Designing a Minibinder Against a Chorismate Mutase Domain

The target is the chorismate mutase domain-containing protein from Lactobacillales, possibly one domain of a longer chain.

Target sequence: MDQKNPLALPRQKIDAIDTQIIALLEERMTAVSDVVRIKKEEQIAILDSGREASLLENVRKRVVNEKYADTIVATFEDIMRQSRHYQNQQLED

Starting binder, 84 residues: SETTRRLNAAYRELRRALGARRARRLHDGLADYMEEHGVDWLDEEARRRAALEYAEEVRPQLTEEQYRLFRRAMLLNAAGEGAQ

This is the structural model for those sequences.
Amino acid sequence: MDQKNPLALPRQKIDAIDTQIIALLEERMTAVSDVVRIKKEEQIAILDSGREASLLENVRKRVVNEKYADTIVATFEDIMRQSRHYQNQQLED
Amino acid sequence: SETTRRLNAAYRELRRALGARRARRLHDGLADYMEEHGVDWLDEEARRRAALEYAEEVRPQLTEEQYRLFRRAMLLNAAGEGAQ
Repeated sequence: MDQKNPLALPRQKIDAIDTQIIALLEERMTAVSDVVRIKKEEQIAILDSGREASLLENVRKRVVNEKYADTIVATFEDIMRQSRHYQNQQLED
Repeated sequence: SETTRRLNAAYRELRRALGARRARRLHDGLADYMEEHGVDWLDEEARRRAALEYAEEVRPQLTEEQYRLFRRAMLLNAAGEGAQ
């Protein structure tokens, strides 16, 4: 590894991790597509803020390194928000 | 869960009163309201307060009967118990 750029190794590690995150997010969105189909069929609301709060609480409990907890919880908030946005778009059409 | 079942029943009642598109737009708008007002989603009392504030903001668009259904749906949405 070329040690002249001190960011090269951490960036390479992040890039490899991001590849895995992308695959998992795509898999998650496949499951969300099934959820939106069911919500349409059963006339179920997209938003259940109590359920989302419980999911975020569980996310926080699973974080091992506490110094990352706020960042990881905020990231899941965004994931859930984008999921709801996608679900609304699917029901719009 | 019982809370989820009540939420879904209240939402279906709201759909019957407002129509599917309007009920979905207004019901799911709570999330946009909470984000706009910086509501902490882990704080149940803050969610409940936001739900009531949002219901009052929507109230002018509704009949009294529609408002009762909408307000109930918002409070059930904000409830933290039994979410699954």

Whether a mutation helps or hurts binding is judged here by computation, from how a structure prediction model rates the interface; the structures are modelled too, and nothing is measured.

1. Problem: The first mutant is R12M + E35M + A78S. Position 12 is on the binder's helix 1, 35 on helix 2 and 78 on helix 4. What do two methionines and a serine do to the starting design? Solution: The mutant underperforms in silico, so the starting design remains the best design so far. In that design, the side chain of the binder's Arg12 hydrogen-bonds to the target's backbone at Glu42, Glu35 forms a salt bridge with the target's Arg81, and Ala78 hardly meets Ser49. The model does not place the mutant with confidence, so its new contacts cannot be read. A likely reason is that methionine carries no charge and cannot replace the salt bridge to Arg81.

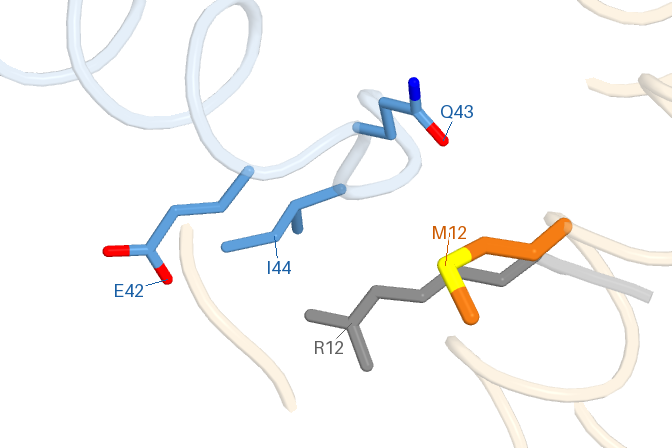
Close-up of R12M, with the old side chain in gray, the new one in orange and the target's Glu42, Gln43 and Ile44 in blue. Throughout, dashed lines are the polar contacts of just the one model drawn; some don't hold up in repeat predictions, and the text doesn't count them.

2. Problem: Now take L7K + L42I. Position 7 is on helix 1, and 42 is in the loop after helix 2. One mutation adds a positive charge; the other only reshapes a greasy side chain. Does the pair help? Solution: Predicted binding is greatly improved, and both mutations are carried forward. Leu7 packs against the target's Asp48, whereas Lys7 forms a salt bridge with it. Residue 42 packs on Leu56 and Glu57 before and after. Elsewhere, the binder's His27 now packs on Ala45, and Arg47 on Ser49 and Ala53. Opposite charges attract, so Lys7 facing Asp48 is the more visible explanation, but the two mutations are not tested apart.

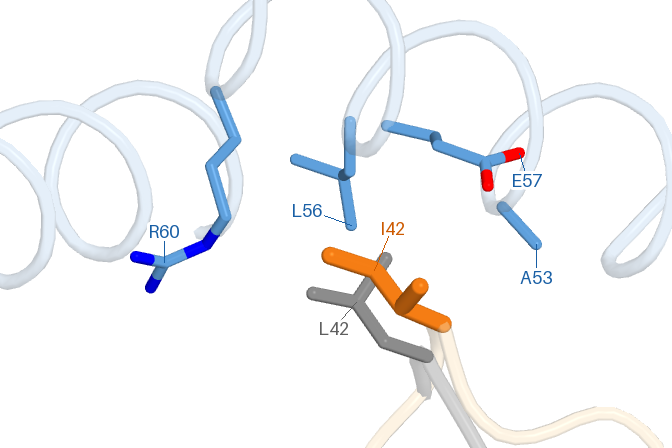
Close-up of L42I beside the target's Ala53, Leu56, Glu57 and Arg60.

3. Problem: The next mutant is A31L + I42L + N77S, touching helix 2, the loop and helix 4. Can the best design so far take a larger residue at 31, leucine back at 42 and a smaller polar residue at 77? Solution: By the model, this mutant is far less likely to bind, and it is dropped. Ala31 packs on the target's Leu47, and Ile42 on Leu56 and Glu57. Asn77 does much more: its side chain hydrogen-bonds to Ser49 and to the target's backbone at Leu47 and Ser49, it packs on Leu47 and Asp48, and its own backbone bonds to Ser49 and to the backbone of Gly50. No trustworthy pose replaces these contacts. Serine lacks asparagine's side-chain amide, which may cost some of those bonds, though the other two mutations share the blame.

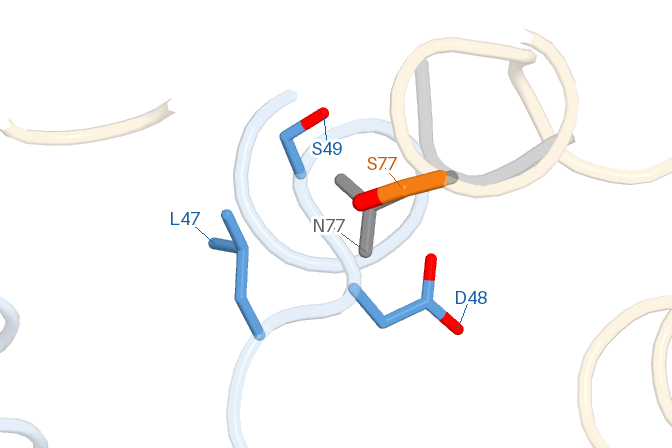
Close-up of N77S beside the target's Leu47, Asp48 and Ser49.

4. Problem: Consider H27Y + I42R + N77F: an aromatic on helix 2, a positive charge in the loop and another aromatic on helix 4. Does the best design so far gain from them? Solution: Predicted affinity decreases sharply, and the best design so far stands. His27 packs on the target's Ala45 and Leu47, Ile42 covers Leu56 and Glu57, and Asn77 holds its network around Ser49. The model settles on no reliable arrangement for the mutant. Phenylalanine's side chain cannot hydrogen-bond, so N77F probably forfeits the side-chain part of that network; how much the other two mutations matter is unknown.

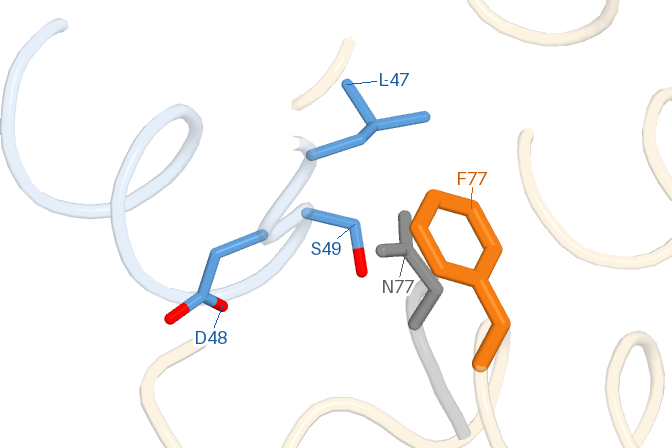
Close-up of N77F beside the target's Leu47, Asp48 and Ser49.

5. Problem: M34E + R47H + N77R changes helices 2, 3 and 4 together. Is a charged residue at 77 any better suited to the site? Solution: This mutant, too, is predicted to weaken binding severely, and nothing is kept. Met34 has only a slight contact with the target's Ser49, while Arg47 packs on Ser49 and Ala53, and Asn77 makes its many bonds to Leu47, Ser49 and Gly50. None of these can be traced in the mutant, whose placement is uncertain. Arginine is much longer than asparagine and may not fit the same close contacts, but R47H also alters a residue at the interface.

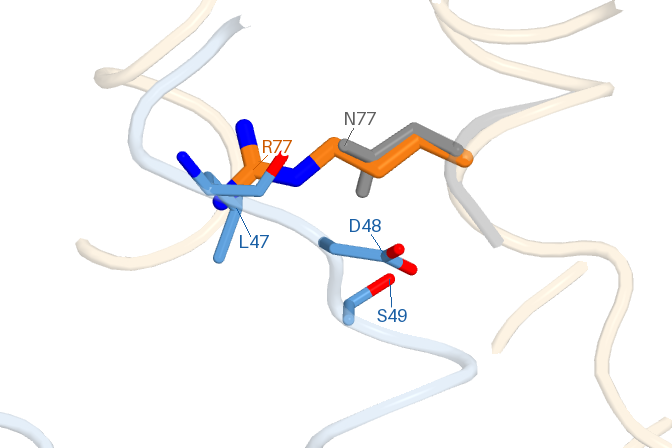
Close-up of N77R, laid onto the earlier design's pose, beside the target's Leu47, Asp48 and Ser49.

6. Problem: In N8Y + R15F + W41S, helix 1 gains two aromatics while the loop loses one. Does the exchange pay? Solution: It does not, in silico: the mutant underperforms by a wide margin and is set aside. Asn8 packs on the target's Ile44 and Arg15 on Gln43, while Trp41 spans Leu47, Ser49 and Glu52. The mutant has no dependable pose to compare. Serine is far smaller than tryptophan, so it would probably leave much of that surface uncovered, although the helix 1 mutations may contribute to the loss.

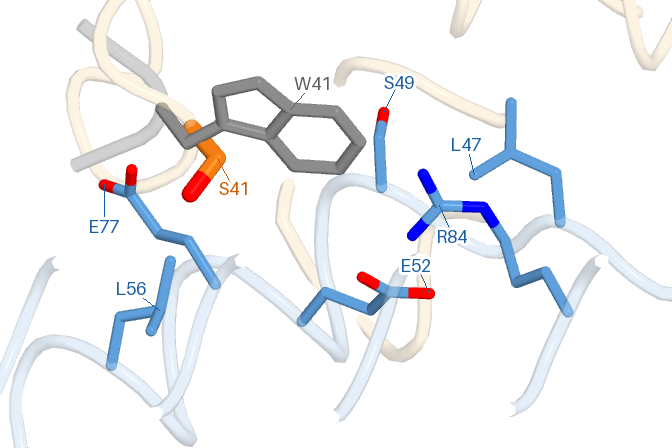
Close-up of W41S, laid onto the earlier design's pose, beside the target's Leu47, Ser49, Glu52, Leu56, Glu77 and Arg84.

7. Problem: D28N + R47Y + A79N removes a negative charge from helix 2 and a positive one from helix 3, and puts a polar residue in the loop after helix 4. How does the best design so far respond? Solution: Badly, by the model: predicted binding is much reduced, and the earlier residues stay. Asp28 hydrogen-bonds to the target's Asn88, Arg47 packs on Ser49 and Ala53, and Ala79 makes only faint contact with Gly50. The mutant's interface is too uncertain to read. Asparagine can still hydrogen-bond, so D28N is not an obvious culprit, and the contacts do not settle which mutation does the harm.

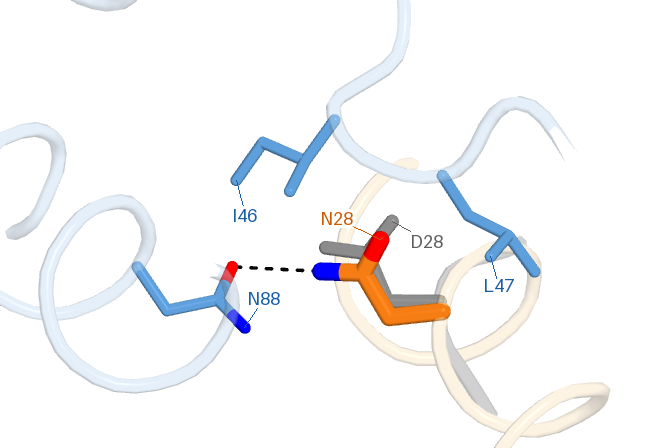
Close-up of D28N beside the target's Ile46, Leu47 and Asn88.

8. Problem: H27V + E81Y places a small greasy residue on helix 2 and an aromatic in the loop near the binder's end. Is either region open to change? Solution: The mutant outperforms the best design so far in silico and replaces it, carrying both mutations forward. Val27 touches the target's Ala45 and Leu47 more lightly than His27 does. Glu81 only grazes Arg51 and Ser54, whereas Tyr81 hydrogen-bonds to Asp48 and packs on Asp48, Gly50 and Arg51. Tyrosine offers both an aromatic ring and a hydroxyl, which plausibly accounts for the new contacts, but the pair is never separated.

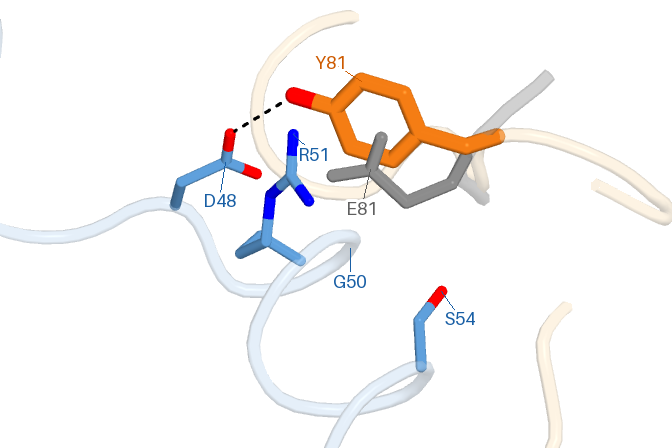
Close-up of E81Y beside the target's Asp48, Gly50, Arg51 and Ser54.

9. Problem: N8V + V27W + I42V alters helix 1, helix 2 and the loop. Two side chains become valine, and one valine becomes tryptophan. What follows? Solution: Predicted affinity falls steeply, and the mutant is discarded. In the best design so far, Asn8 packs on the target's Ile44, Val27 lightly meets Ala45 and Leu47, and Ile42 packs on Leu56 and Glu57. The model offers no firm replacement for any of these. Valine is slightly smaller than isoleucine and may cover less at 42, but that seems a modest change for so large a drop, and the contacts do not single out a cause.

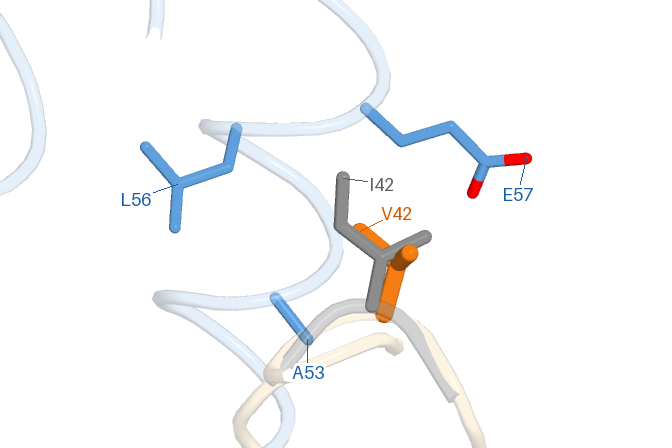
Close-up of I42V, laid onto the earlier design's pose, beside the target's Ala53, Leu56 and Glu57.

10. Problem: K7Y + L30F + E35D trades a charge for an aromatic on helix 1, then enlarges one side chain and shortens another on helix 2. Does the new balance suit the target? Solution: The mutant is predicted to bind less well, so Lys7, Leu30 and Glu35 remain. This time the pose can be read. Tyr7 packs on the target's Ala45 and Asp48 and its side chain hydrogen-bonds to the backbone of Leu47, but the salt bridge with Asp48 is gone. Phe30 still packs on Leu47, and Asp35 keeps the salt bridge with Arg81. Elsewhere, Asn77 loses a backbone bond to Ser49, and Tyr81 loses its contacts with Asp48. Tyrosine's lack of positive charge is the likeliest weakness, though not an isolated one.

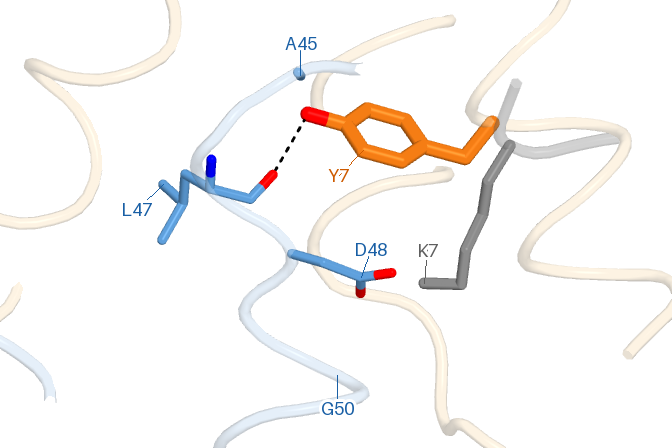
Close-up of K7Y beside the target's Ala45, Leu47, Asp48 and Gly50.

11. Problem: K7R + R47Y keeps a positive charge on helix 1 but swaps one for an aromatic on helix 3. Is the charge at 7 enough? Solution: Apparently not: the mutant is far less likely to bind, by the model, and neither mutation is kept. Lys7 pairs with the target's Asp48, and Arg47 packs on Ser49 and Ala53; the mutant's own contacts cannot be placed reliably. Because arginine is also positive, loss of charge at 7 cannot explain the drop. Suspicion leans towards R47Y, which also appears in the poorly predicted D28N + R47Y + A79N, but neither mutant tests it alone.

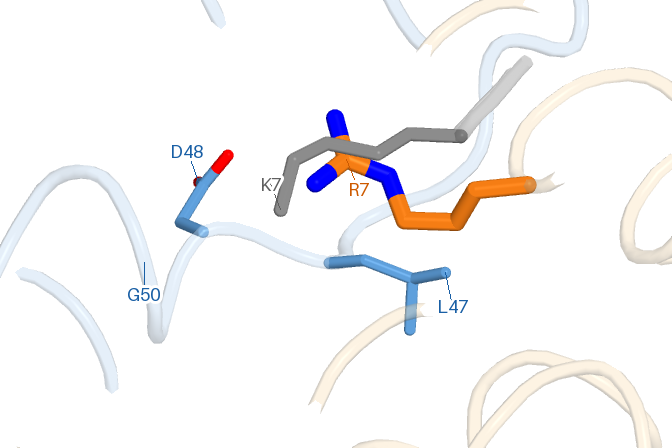
Close-up of K7R beside the target's Leu47, Asp48 and Gly50.

12. Problem: R24E + V27Y reverses a charge on helix 2 and adds an aromatic one turn further along. What does the charge reversal cost? Solution: Overall, nothing visible: predicted binding is essentially unchanged, and the best design so far keeps Arg24 and Val27. Arg24 hydrogen-bonds to the target's Asn88, packs on Leu91 and forms a salt bridge with Glu92. Glu24 gives up the first and last of these, yet still packs on Leu91, adds Ile46 and hydrogen-bonds to that residue's backbone. Tyr27 packs on Ala45, and Arg12 gains a bond to the backbone of Gln43. The new contacts probably offset the lost ones.

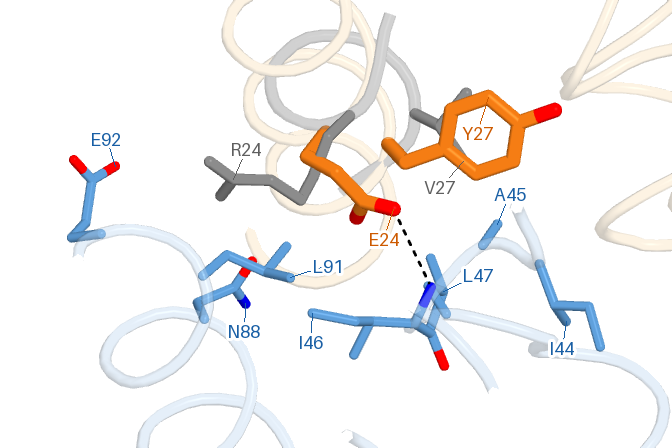
Close-up of R24E + V27Y beside the target's Ile44, Ala45, Ile46, Leu47, Asn88, Leu91 and Glu92.

13. Problem: Y11I + L30Q + E35L removes an aromatic from helix 1, then makes one helix 2 position polar and another greasy. Can the interface absorb all three? Solution: The model says no, by a large margin, and the best design so far is untouched. Tyr11 packs on the target's Gln43, Ile44 and Ala45, Leu30 packs on Leu47, and Glu35 pairs with Arg81. No confident arrangement emerges for the mutant. Polar glutamine is probably a poor partner for greasy Leu47, but the other two mutations also remove something the target was meeting.

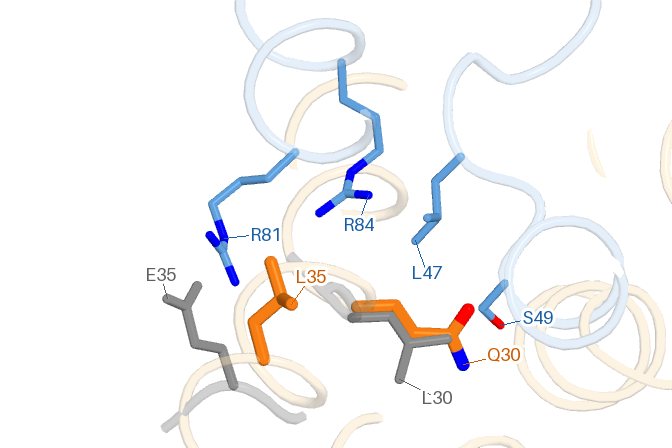
Close-up of E35L + L30Q, laid onto the earlier design's pose, beside the target's Leu47, Ser49, Arg81 and Arg84.

14. Problem: D28A + L30F + A79V makes two helix 2 positions and one loop position greasier or larger. Is that a gain or a loss? Solution: The mutant is predicted to strengthen binding and becomes the best design so far, with all three mutations carried forward. Ala28 loses Asp28's hydrogen bond to the target's Asn88 and barely reaches that residue. Phe30 packs on Leu47, as Leu30 does, and Val79 brushes Gly50 much as Ala79 does. These contacts do not explain the improvement. Phenylalanine's larger greasy surface may help, yet L30F is also part of the weaker K7Y + L30F + E35D, so the credit stays open.

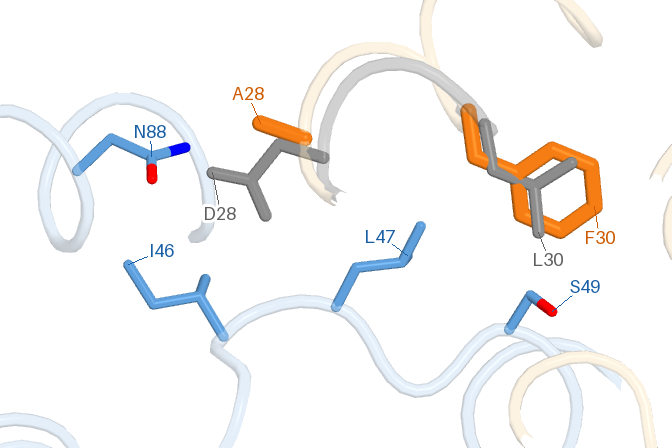
Close-up of L30F + D28A beside the target's Ile46, Leu47, Ser49 and Asn88.

15. Problem: E35N + N77F neutralises a charge on helix 2 and returns an aromatic to position 77 on helix 4. Does phenylalanine fare differently in the improved background? Solution: No; predicted binding is again greatly reduced, and the mutant is rejected. In this background Glu35 barely touches the target's Arg81, so it has little direct contact to lose. Asn77 still packs on Leu47 and keeps its hydrogen bonds to Leu47, Ser49 and Gly50, while the mutant's pose is unreliable. The inability of phenylalanine's side chain to hydrogen-bond is the likelier problem, though E35N is not cleared.

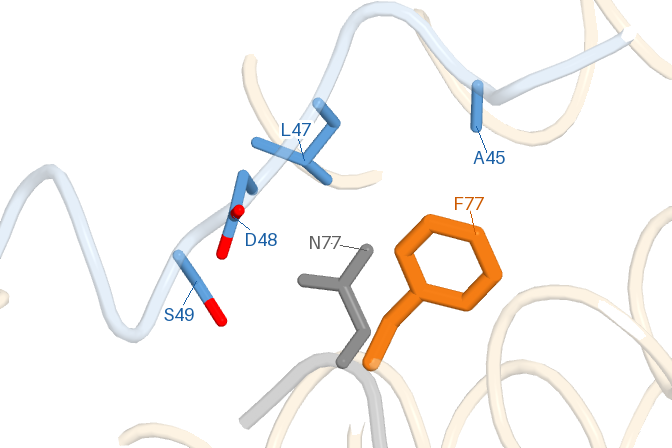
Close-up of N77F beside the target's Ala45, Leu47, Asp48 and Ser49.

16. Problem: K7L + N77W restores the starting leucine on helix 1 and puts the largest aromatic at 77 on helix 4. What is the result? Solution: The mutant underperforms heavily in silico, and the best design so far keeps Lys7 and Asn77. Lys7 holds a salt bridge with the target's Asp48, and Asn77 its bonds to Leu47, Ser49 and Gly50; the model finds no secure substitute for either set. Tryptophan is much bulkier than asparagine and may not fit there, while uncharged leucine cannot pair with Asp48. Both effects may be at work.

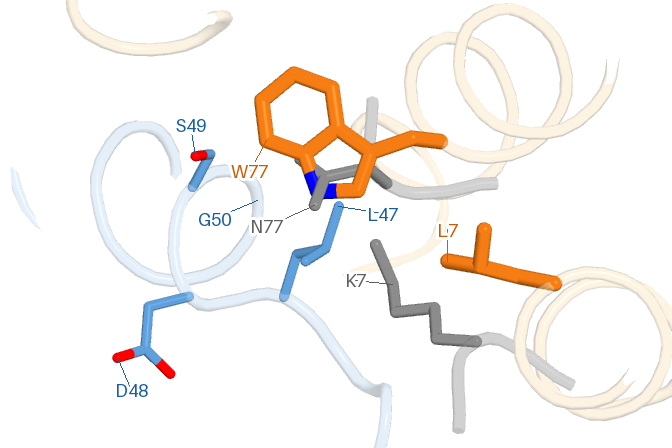
Close-up of N77W + K7L beside the target's Leu47, Asp48, Ser49 and Gly50.

The best design overall is therefore the one that carries L7K, H27V, D28A, L30F, L42I, A79V and E81Y. It is predicted to bind far better than the starting design.

Final binder sequence: SETTRRKNAAYRELRRALGARRARRLVAGFADYMEEHGVDWIDEEARRRAALEYAEEVRPQLTEEQYRLFRRAMLLNAVGYGAQ

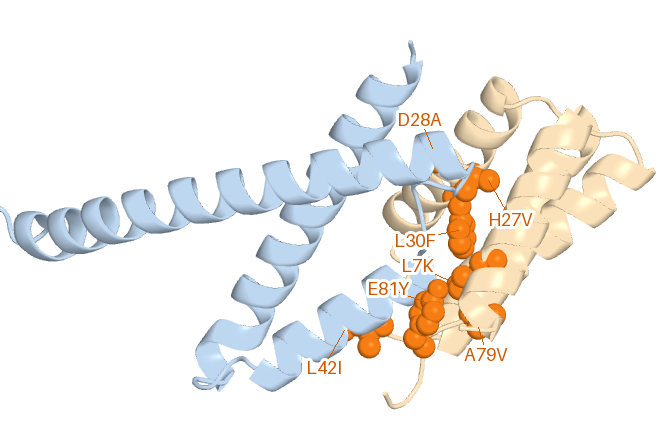
The whole final complex, with the target in pale blue, the binder in pale orange and the side chains that differ from the start as orange spheres.

What does this target want from a binder? The predictions favor a binder that follows the target's stretch from Glu42 to Arg51 and also reaches Ala53, Leu56 and Glu57. Position 77 gives the most consistent lesson: serine, phenylalanine, arginine and tryptophan all appear only in mutants that fare far worse, so asparagine, with its compact side-chain amide, is the residue to keep. Position 7 favors lysine facing Asp48; arginine remains unresolved because it is tried only alongside R47Y. At 47, keep arginine, since histidine and tyrosine occur only in poorly predicted mutants, always with other changes.

Greasy or aromatic side chains suit the surface around Leu47: phenylalanine or leucine at 30, and tryptophan at 41. Isoleucine at 42 fits against Leu56, and tyrosine at 81 reaches Asp48, Gly50 and Arg51. Tyr11 and Asn8 are also best left alone, on thinner evidence. Positions 24 and 27 look more forgiving, since R24E + V27Y changes little. The acid at 35 matters less clearly, as its contact with Arg81 is faint in the final design.

What the predictions advise against is putting a polar residue where Leu47 needs a greasy one, giving up the charge that faces Asp48, or disturbing Asn77. Most of these mutations are tried in company, so testing them singly is the natural way to firm up the lessons.